# Mutating a minibinder against an Amphi-Trp domain-containing protein

The starting design is a 93-residue minibinder with four helices and a short strand. Its target is an Amphi-Trp domain-containing protein from Micrococcaceae.

Target sequence: MASYVGAERASSTDPRDWGRALAVALERLLEAARLDGRYAQHEHLCGVDLVLRIEEDGDGAKVAVRWVPEDGDADGGESERLAS

Starting design: SEKEKILEEVFEEYEEDIEDFSPEEKEKLKNLIKKIGEAVKKEEEEEEKYKKLGKSSFEPPISALLKFLSKTPNFLKRFEPIGSILFAFILKQ

Predicted complex (target, then binder):
């Protein structure tokens, strides 16, 4: 099952830096999906399942977003080999 | 409640960052941030319970925030203050 992750570190406890980091993480997620051959733009993230993870990292945080596209609807699931 | 007090304090602190938003948009944003904060707290509790079972995803309604801004040509710029307020709220609760 394919998934795409974008992440960025905020180096402070300033929520504005965390907001910047989230925006960068989203852009990196879209780039990762595009490199894997998907048509991915900001509009295509509306209504999709996005998993947000925020982890303390020193005096700041690692902000990560994961997108798990609907590849599980069977058209390509067997070809991806669940064991890989 | 304590969460509502915190939310109001955060919106006052970041008022200049969202000054462009209409009063209707600000009220919708408050409601969305509240719902996301509840979902984050609920997910943290469920992670404690289900660590050994593994969870497929932690799904706060961040996509609702993206839908709120999807028709804006400055999406990333407008999303930054929304993300900032979200994180300020999460950090304080």
């Amino acid at each position: 099952m394919a998934s795409y992750v974008g992440a960025e570190r905020a180096s402070s406890t300033d929520p504005r830096d965390w907001g910047r980091a989230l925006a960068v993480a989203l852009e990196r997620l879209l780039e990762a999906a595009r490199l894997d051959g998907r048509y991915a733009q900001h509009e295509h993230l509306c209504g999709v399942d996005l998993v947000l993870r925020i982890e303390e990292d020193g005096d700041g945080a690692k902000v990560a977003v994961r997108w798990v596209p609907e590849d599980g609807d069977a058209d390509g699931g067997e070809s991806e080999r669940l064991a890989s | 409640s304590e969460k509502e007090k915190i939310l109001e304090e955060v919106f006052e602190e970041y008022e200049e960052d969202i000054e462009d938003f209409s009063p209707e948009e600000k009220e919708k944003l408050k409601n969305l941030i509240k719902k996301i904060g509840e979902a984050v707290k609920k997910e943290e509790e469920e992670e404690e319970k289900y660590k050994k079972l593994g969870k497929s995803s932690f799904e706060p309604p961040i996509s609702a925030l993206l839908k709120f801004l999807s028709k804006t040509p400055n999406f990333l710029k407008r999303f930054e203050p929304i993300g900032s307020i979200l994180f300020a709220f999460i950090l304080k609760q």

The binder's fourth helix lies along the target helix that includes Pro15 to Leu26. Its strand and the following loop meet target Leu50 and Leu52, while its third helix rests on target Cys46. Nothing here is measured: structures and outcomes alike are computed.

Each mutant is built from the best design so far, the incumbent, and compared with it. Mutated residues always belong to the binder.

## Ala88 to Lys

Ala88, in helix 4, sits against target Pro15. Where this mutation is made, predicted affinity falls sharply. No reliable pose emerges, but a long, charged side chain probably fits poorly against the proline ring.

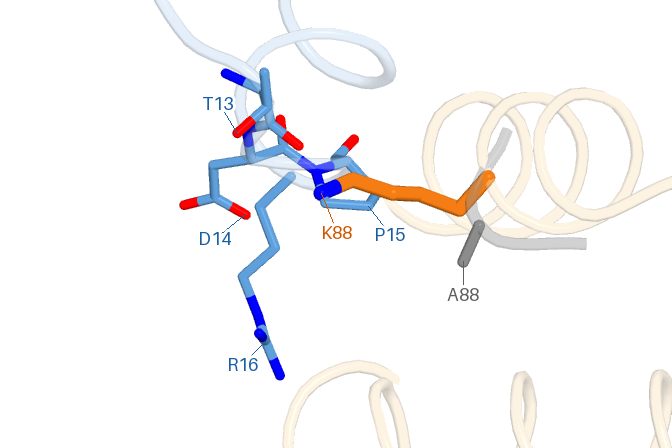
Ala88 to Lys overlaid on the starting pose, with the old side chain gray, the new one orange and target residues, including Pro15, blue. Only one of the repeated predictions is pictured each time, with dashes for its possible hydrogen bonds; the discussion ignores those that don't recur across predictions.

## Tyr14 to Glu and Glu80 to Phe

Tyr14 in helix 1 touches target Arg16, and Glu80 in helix 4 touches target Arg20. The predicted affinity conferred by this pair trails far behind the incumbent's. The pose is uncertain; losing either the ring or the acid beside these arginines could be responsible.

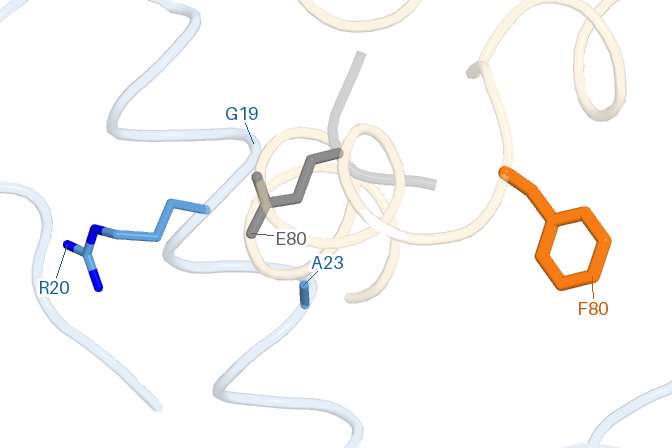
Glu80 to Phe overlaid on the starting pose near target Arg20.

## Tyr14 to Val and Phe75 to Tyr

Tyr14 lies against target Arg16, and Phe75 in helix 4 against target His42. There is reason to expect that these mutations make binding much weaker. Without a dependable pose, neither the lost ring nor the added hydroxyl can be singled out.

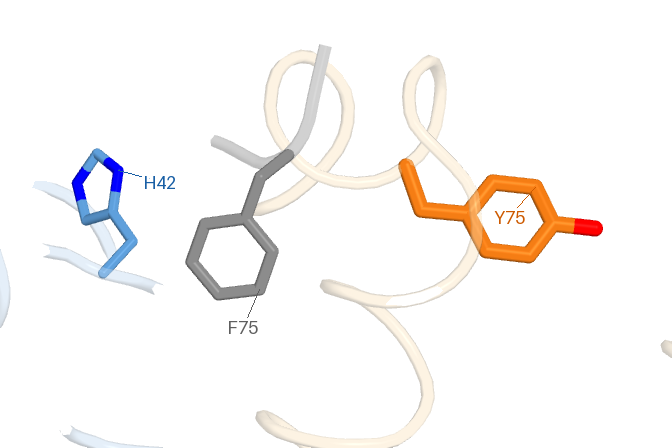
Phe75 to Tyr overlaid on the starting pose near target His42.

## Phe75 to Leu, Glu80 to His and Ala88 to Phe

These helix 4 residues meet target His42, Arg20 and Pro15, respectively. If all three mutations are introduced, binding is predicted to weaken greatly. The new contacts are unresolved. Crowding at position 88 would fit the earlier lysine result, though the other mutations may contribute.

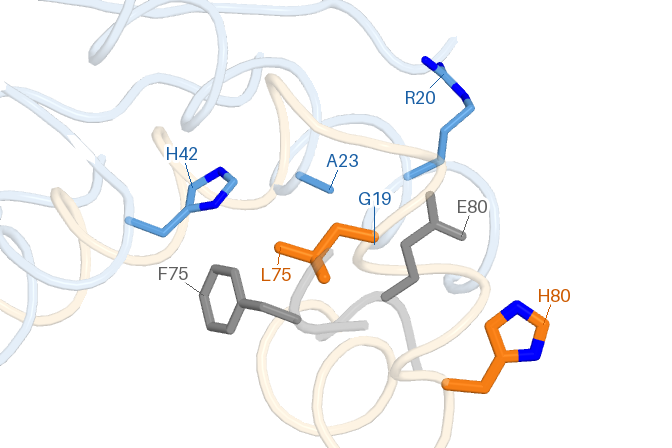
Phe75 to Leu and Glu80 to His overlaid on the starting pose near target His42 and Arg20.

## Lys67 to Val and Phe87 to Tyr

Lys67 in helix 3 touches target Cys46, while Phe87 in helix 4 nestles among target Pro15, Trp18, Gly19, Leu22 and Ile54. Computed affinity following these mutations turns out much lower, with no trustworthy pose. Burying a hydroxyl in that nonpolar pocket may be costly, as may valine's poor fit to a helix.

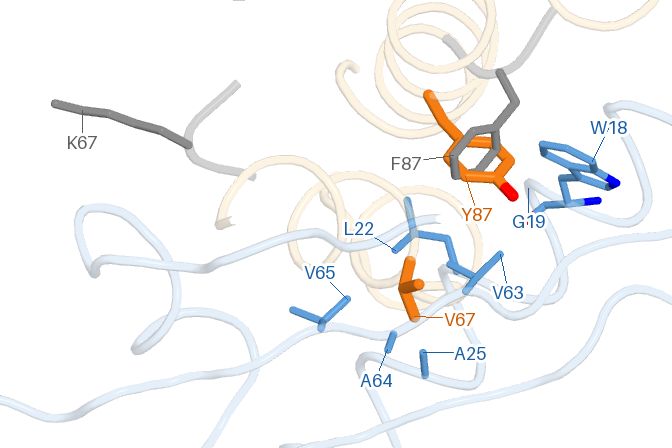
Phe87 to Tyr and Lys67 to Val overlaid on the starting pose, with target Trp18 and Leu22.

## Gly83 to Gln

Gly83, in helix 4, grazes target Gly19 and Leu22. This mutant's predicted affinity, set against the incumbent's, comes out far behind. Its placement is uncertain, but glycine's lack of a side chain probably lets the two helices approach closely.

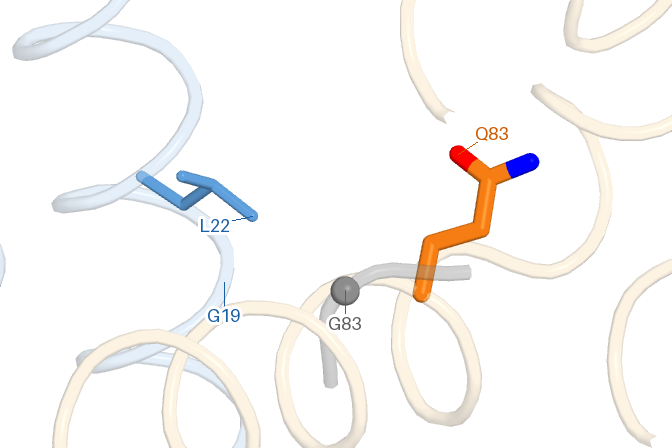
Gly83 to Gln overlaid on the starting pose near target Gly19 and Leu22.

## Glu47 to Asp, Ser63 to Met and Leu91 to Pro

Glu47 in helix 2 has no lasting target contact, Ser63 in helix 3 brushes target Val48, and Leu91 in helix 4 leans on target Trp18. Where these mutations are made, modelled affinity plunges and no clear pose remains. Proline, which disrupts helical hydrogen bonding, is a plausible but unisolated cause.

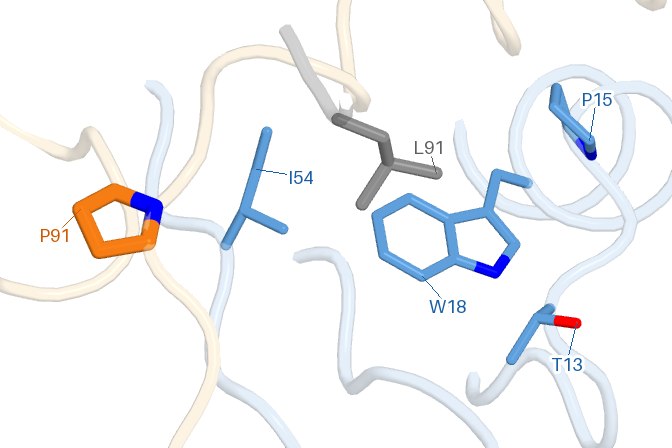
Leu91 to Pro overlaid on the starting pose near target Trp18.

## Phe87 to Leu

Phe87 occupies the pocket around target Trp18 and Leu22. The predicted affinity conferred by leucine trails that of the incumbent. Although the pose is unreliable, this suggests that the pocket needs the ring's size or shape as well as its nonpolar character.

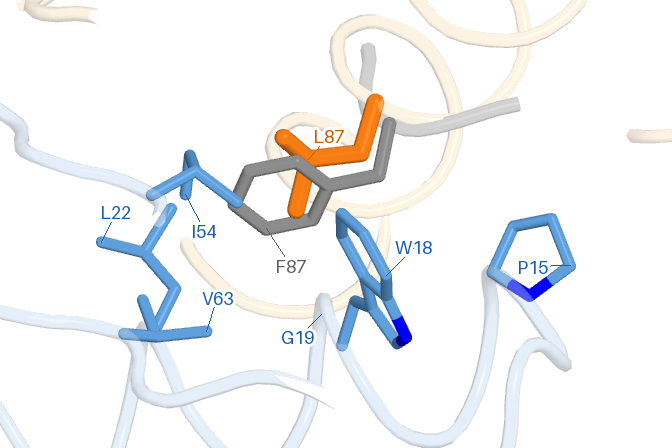
Phe87 to Leu among target Trp18, Leu22 and Ile54.

## Phe79 to Leu

Phe79, in helix 4, contacts target Leu22 and Leu26. There is reason to expect that leucine here makes binding stronger. Leu79 touches target Ala23 and Leu26, so a smaller, branched side chain may settle more easily against this helix. This mutant becomes the incumbent.

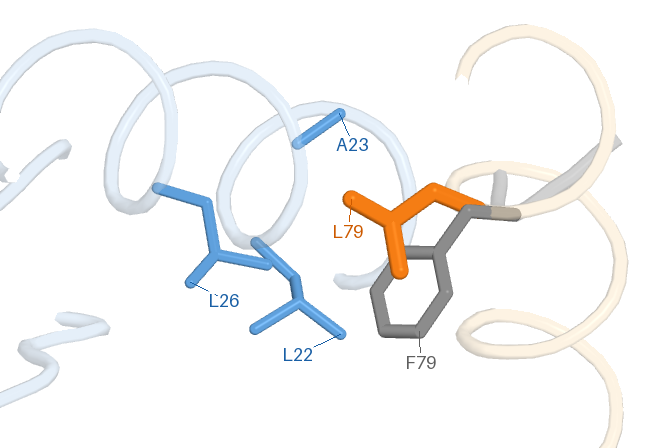
Phe79 to Leu beside target Leu22, Ala23 and Leu26.

## Leu66 to Lys and Leu91 to Ile

Leu66 in helix 3 meets target Leu50, and Leu91 meets target Trp18. If both mutations are introduced, binding is expected to weaken severely. No convincing pose results. A charge in a nonpolar contact is a likely liability, though isoleucine's different branching could also matter.

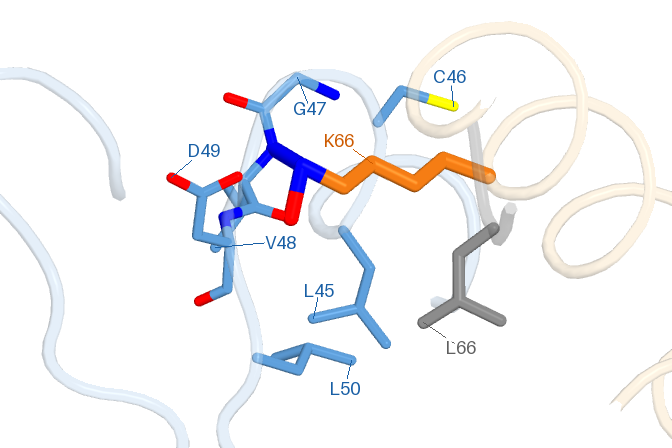
Leu66 to Lys near target Cys46, Val48 and Leu50.

## Pro61 to Met

Pro61, in the strand, makes no consistent target contact. Predicted affinity following this mutation turns out far lower. Met61 makes none either, yet the binder shifts, gaining contacts with target Val48 and Val51 and losing others with target Arg53, Glu55 and Glu56. Proline may act indirectly, by holding the strand's shape.

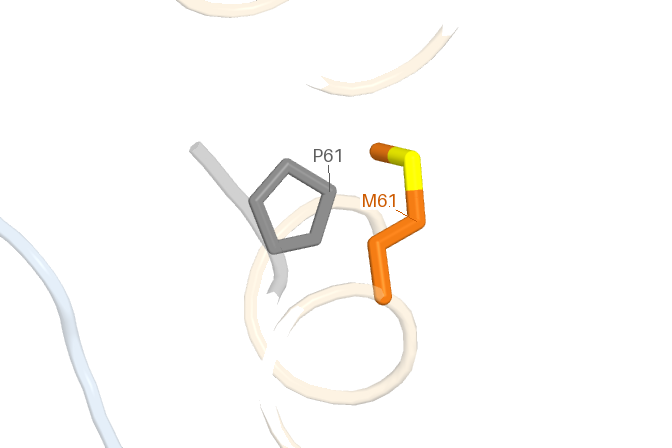
Pro61 to Met, with no target residue near enough to draw.

## Ser57 to Ala

Ser57, in the strand, hydrogen-bonds to target Arg53 and touches target Glu55. The mutant's computed affinity, set against the incumbent's, comes out about even. Ala57 keeps only the Glu55 contact, suggesting that the hydrogen bond adds little. The incumbent stays.

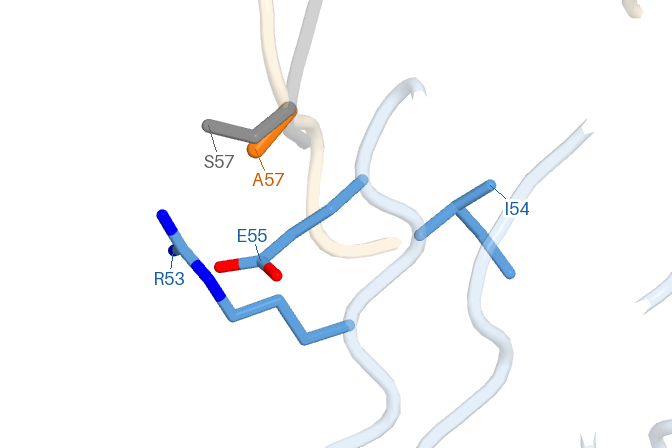
Ser57 to Ala beside target Arg53 and Glu55.

## Phe75 to Trp

In the incumbent, Phe75 touches target His42 and Cys46. Where tryptophan replaces it, predicted affinity drops. Trp75 retains only His42. Binder Glu59 gains target Val51 but loses target Leu52 and a salt bridge to target Arg53, which also loses its bond to binder Ser57. The larger ring may nudge the binder out of position.

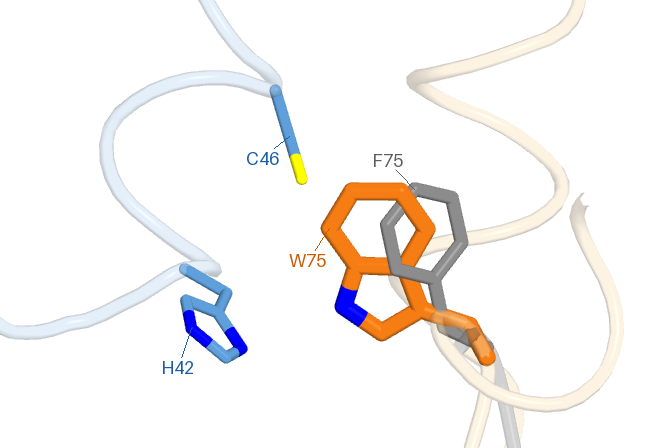
Phe75 to Trp beside target His42 and Cys46.

## Pro60 to Val and Leu76 to Phe

Pro60 in the strand rests on target Leu52 and Ile54, and Leu76 in helix 4 on target His42. The predicted affinity conferred by this pair exceeds the incumbent's, and both are carried forward.

Valine has the backbone NH that proline lacks, and binder Val60 and Ile62 now form backbone hydrogen bonds with target Leu52 and Leu50, respectively. Phe76 spreads across target Leu26, Glu27, Leu30 and His42. Better strand pairing, broader packing or both could explain the gain.

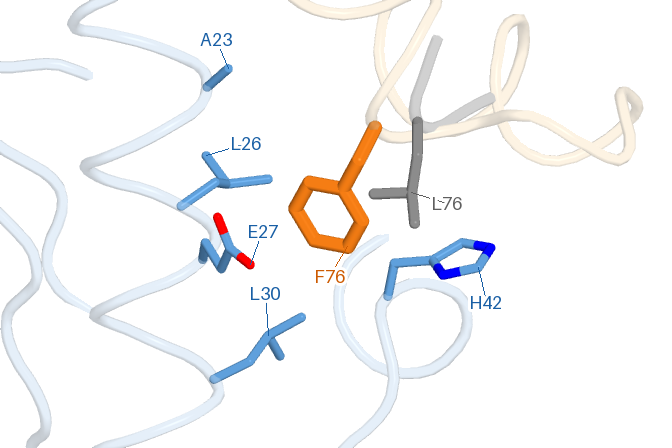
Leu76 to Phe among target Leu26, Glu27, Leu30 and His42.

## Ser57 to Ala, Pro81 to Lys and Ile82 to Leu

Ser57 now touches only target Glu55, while Pro81 and Ile82 in helix 4 have no regular target partner. There is reason to expect that this trio makes binding stronger, and all three are kept.

Ala57 still touches target Glu55, binder Leu66 gains target Leu50, and binder Phe76 loses target Leu30. These contacts explain little. Since Ala57 alone was neutral earlier, the benefit may come from a steadier helix 4, as lysine and leucine both favor helices.

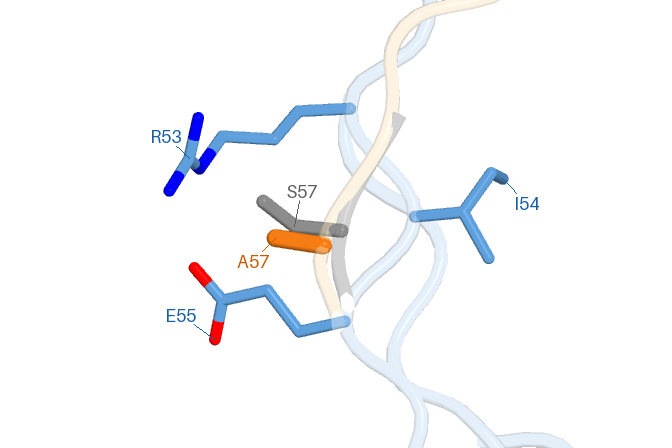
Ser57 to Ala near target Arg53, Ile54 and Glu55.

## Glu13 to Ser and Glu80 to Asp

Glu13 in helix 1 skims target Arg16, and Glu80 lies on target Gly19 and Arg20. If these mutations are introduced, predicted binding stays about the same. The contacts persist, and Asp80 adds a hydrogen bond to the backbone of target Arg20. Either acid apparently serves, and the incumbent stays.

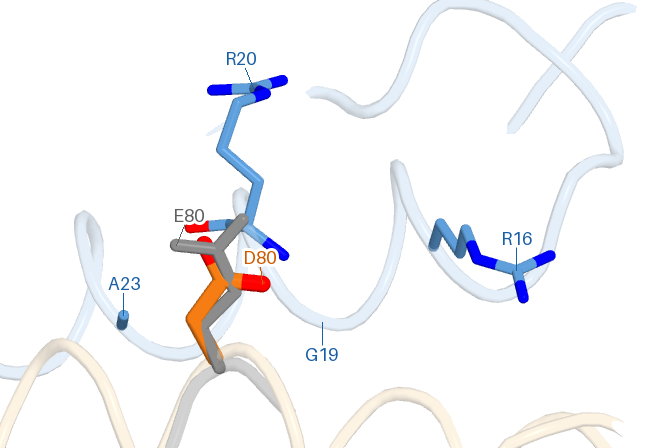
Glu80 to Asp beside target Gly19 and Arg20.

## Phe58 to Trp, Val60 to Tyr and Phe87 to Tyr

In the strand, Phe58 touches target Trp18, Ile54 and Glu56, and Val60 touches target Leu52. Phe87 fills its nonpolar pocket. Modelled affinity following these mutations turns out far lower.

Both strand positions keep their backbone hydrogen bonds but lose packing, and Tyr87 retains only target Pro15 and Trp18. Binder Ser63 and Leu91 also lose contacts. The larger side chains may prevent close seating, though none is tested alone.

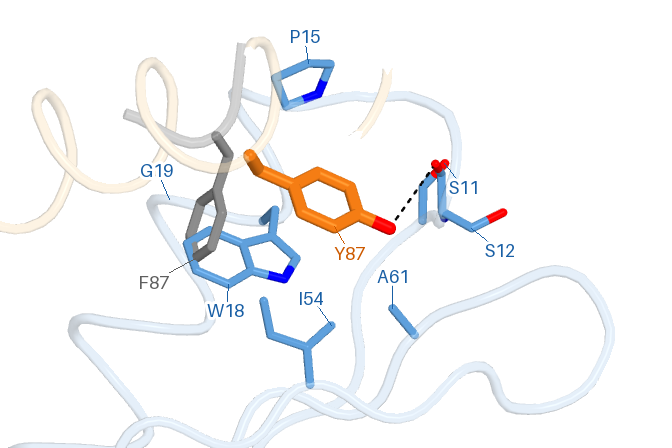
Phe87 to Tyr near target Pro15, Trp18 and Ile54.

## What this target wants from a binder

The best design carries Ser57 to Ala, Pro60 to Val, Leu76 to Phe, Phe79 to Leu, Pro81 to Lys and Ile82 to Leu. Its interface is confidently modelled, and its predicted binding is far better than the starting design's.

Final design: SEKEKILEEVFEEYEEDIEDFSPEEKEKLKNLIKKIGEAVKKEEEEEEKYKKLGKSAFEVPISALLKFLSKTPNFFKRLEKLGSILFAFILKQ

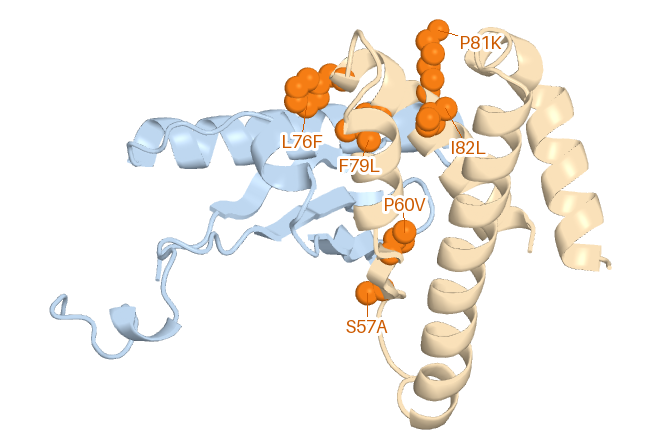
The final complex, with the target pale blue, the binder pale orange and mutated side chains as orange spheres.

The predictions favor a binder that pairs with the target's strand and packs against its helix. Binder residues 56, 58, 60 and 62 supply backbone hydrogen bonds, supported by nonpolar Phe58, Val60, Ile62 and Leu66. On binder helix 4, the favored pattern is phenylalanine at 75 and 76 near target His42, leucine at 79, phenylalanine in the pocket at 87, and leucine at 91 against target Trp18. Small residues are preferred at 83 and 88, while 57 accepts serine or alanine and 80 accepts either acid.

The predictions argue against glutamine at 83, lysine at 88, leucine at 87, tryptophan at 75 and methionine in place of Pro61. Tyrosine at 87, lysine at 66, proline at 91 and loss of Tyr14 also look unfavorable, although that evidence comes only from combined mutations.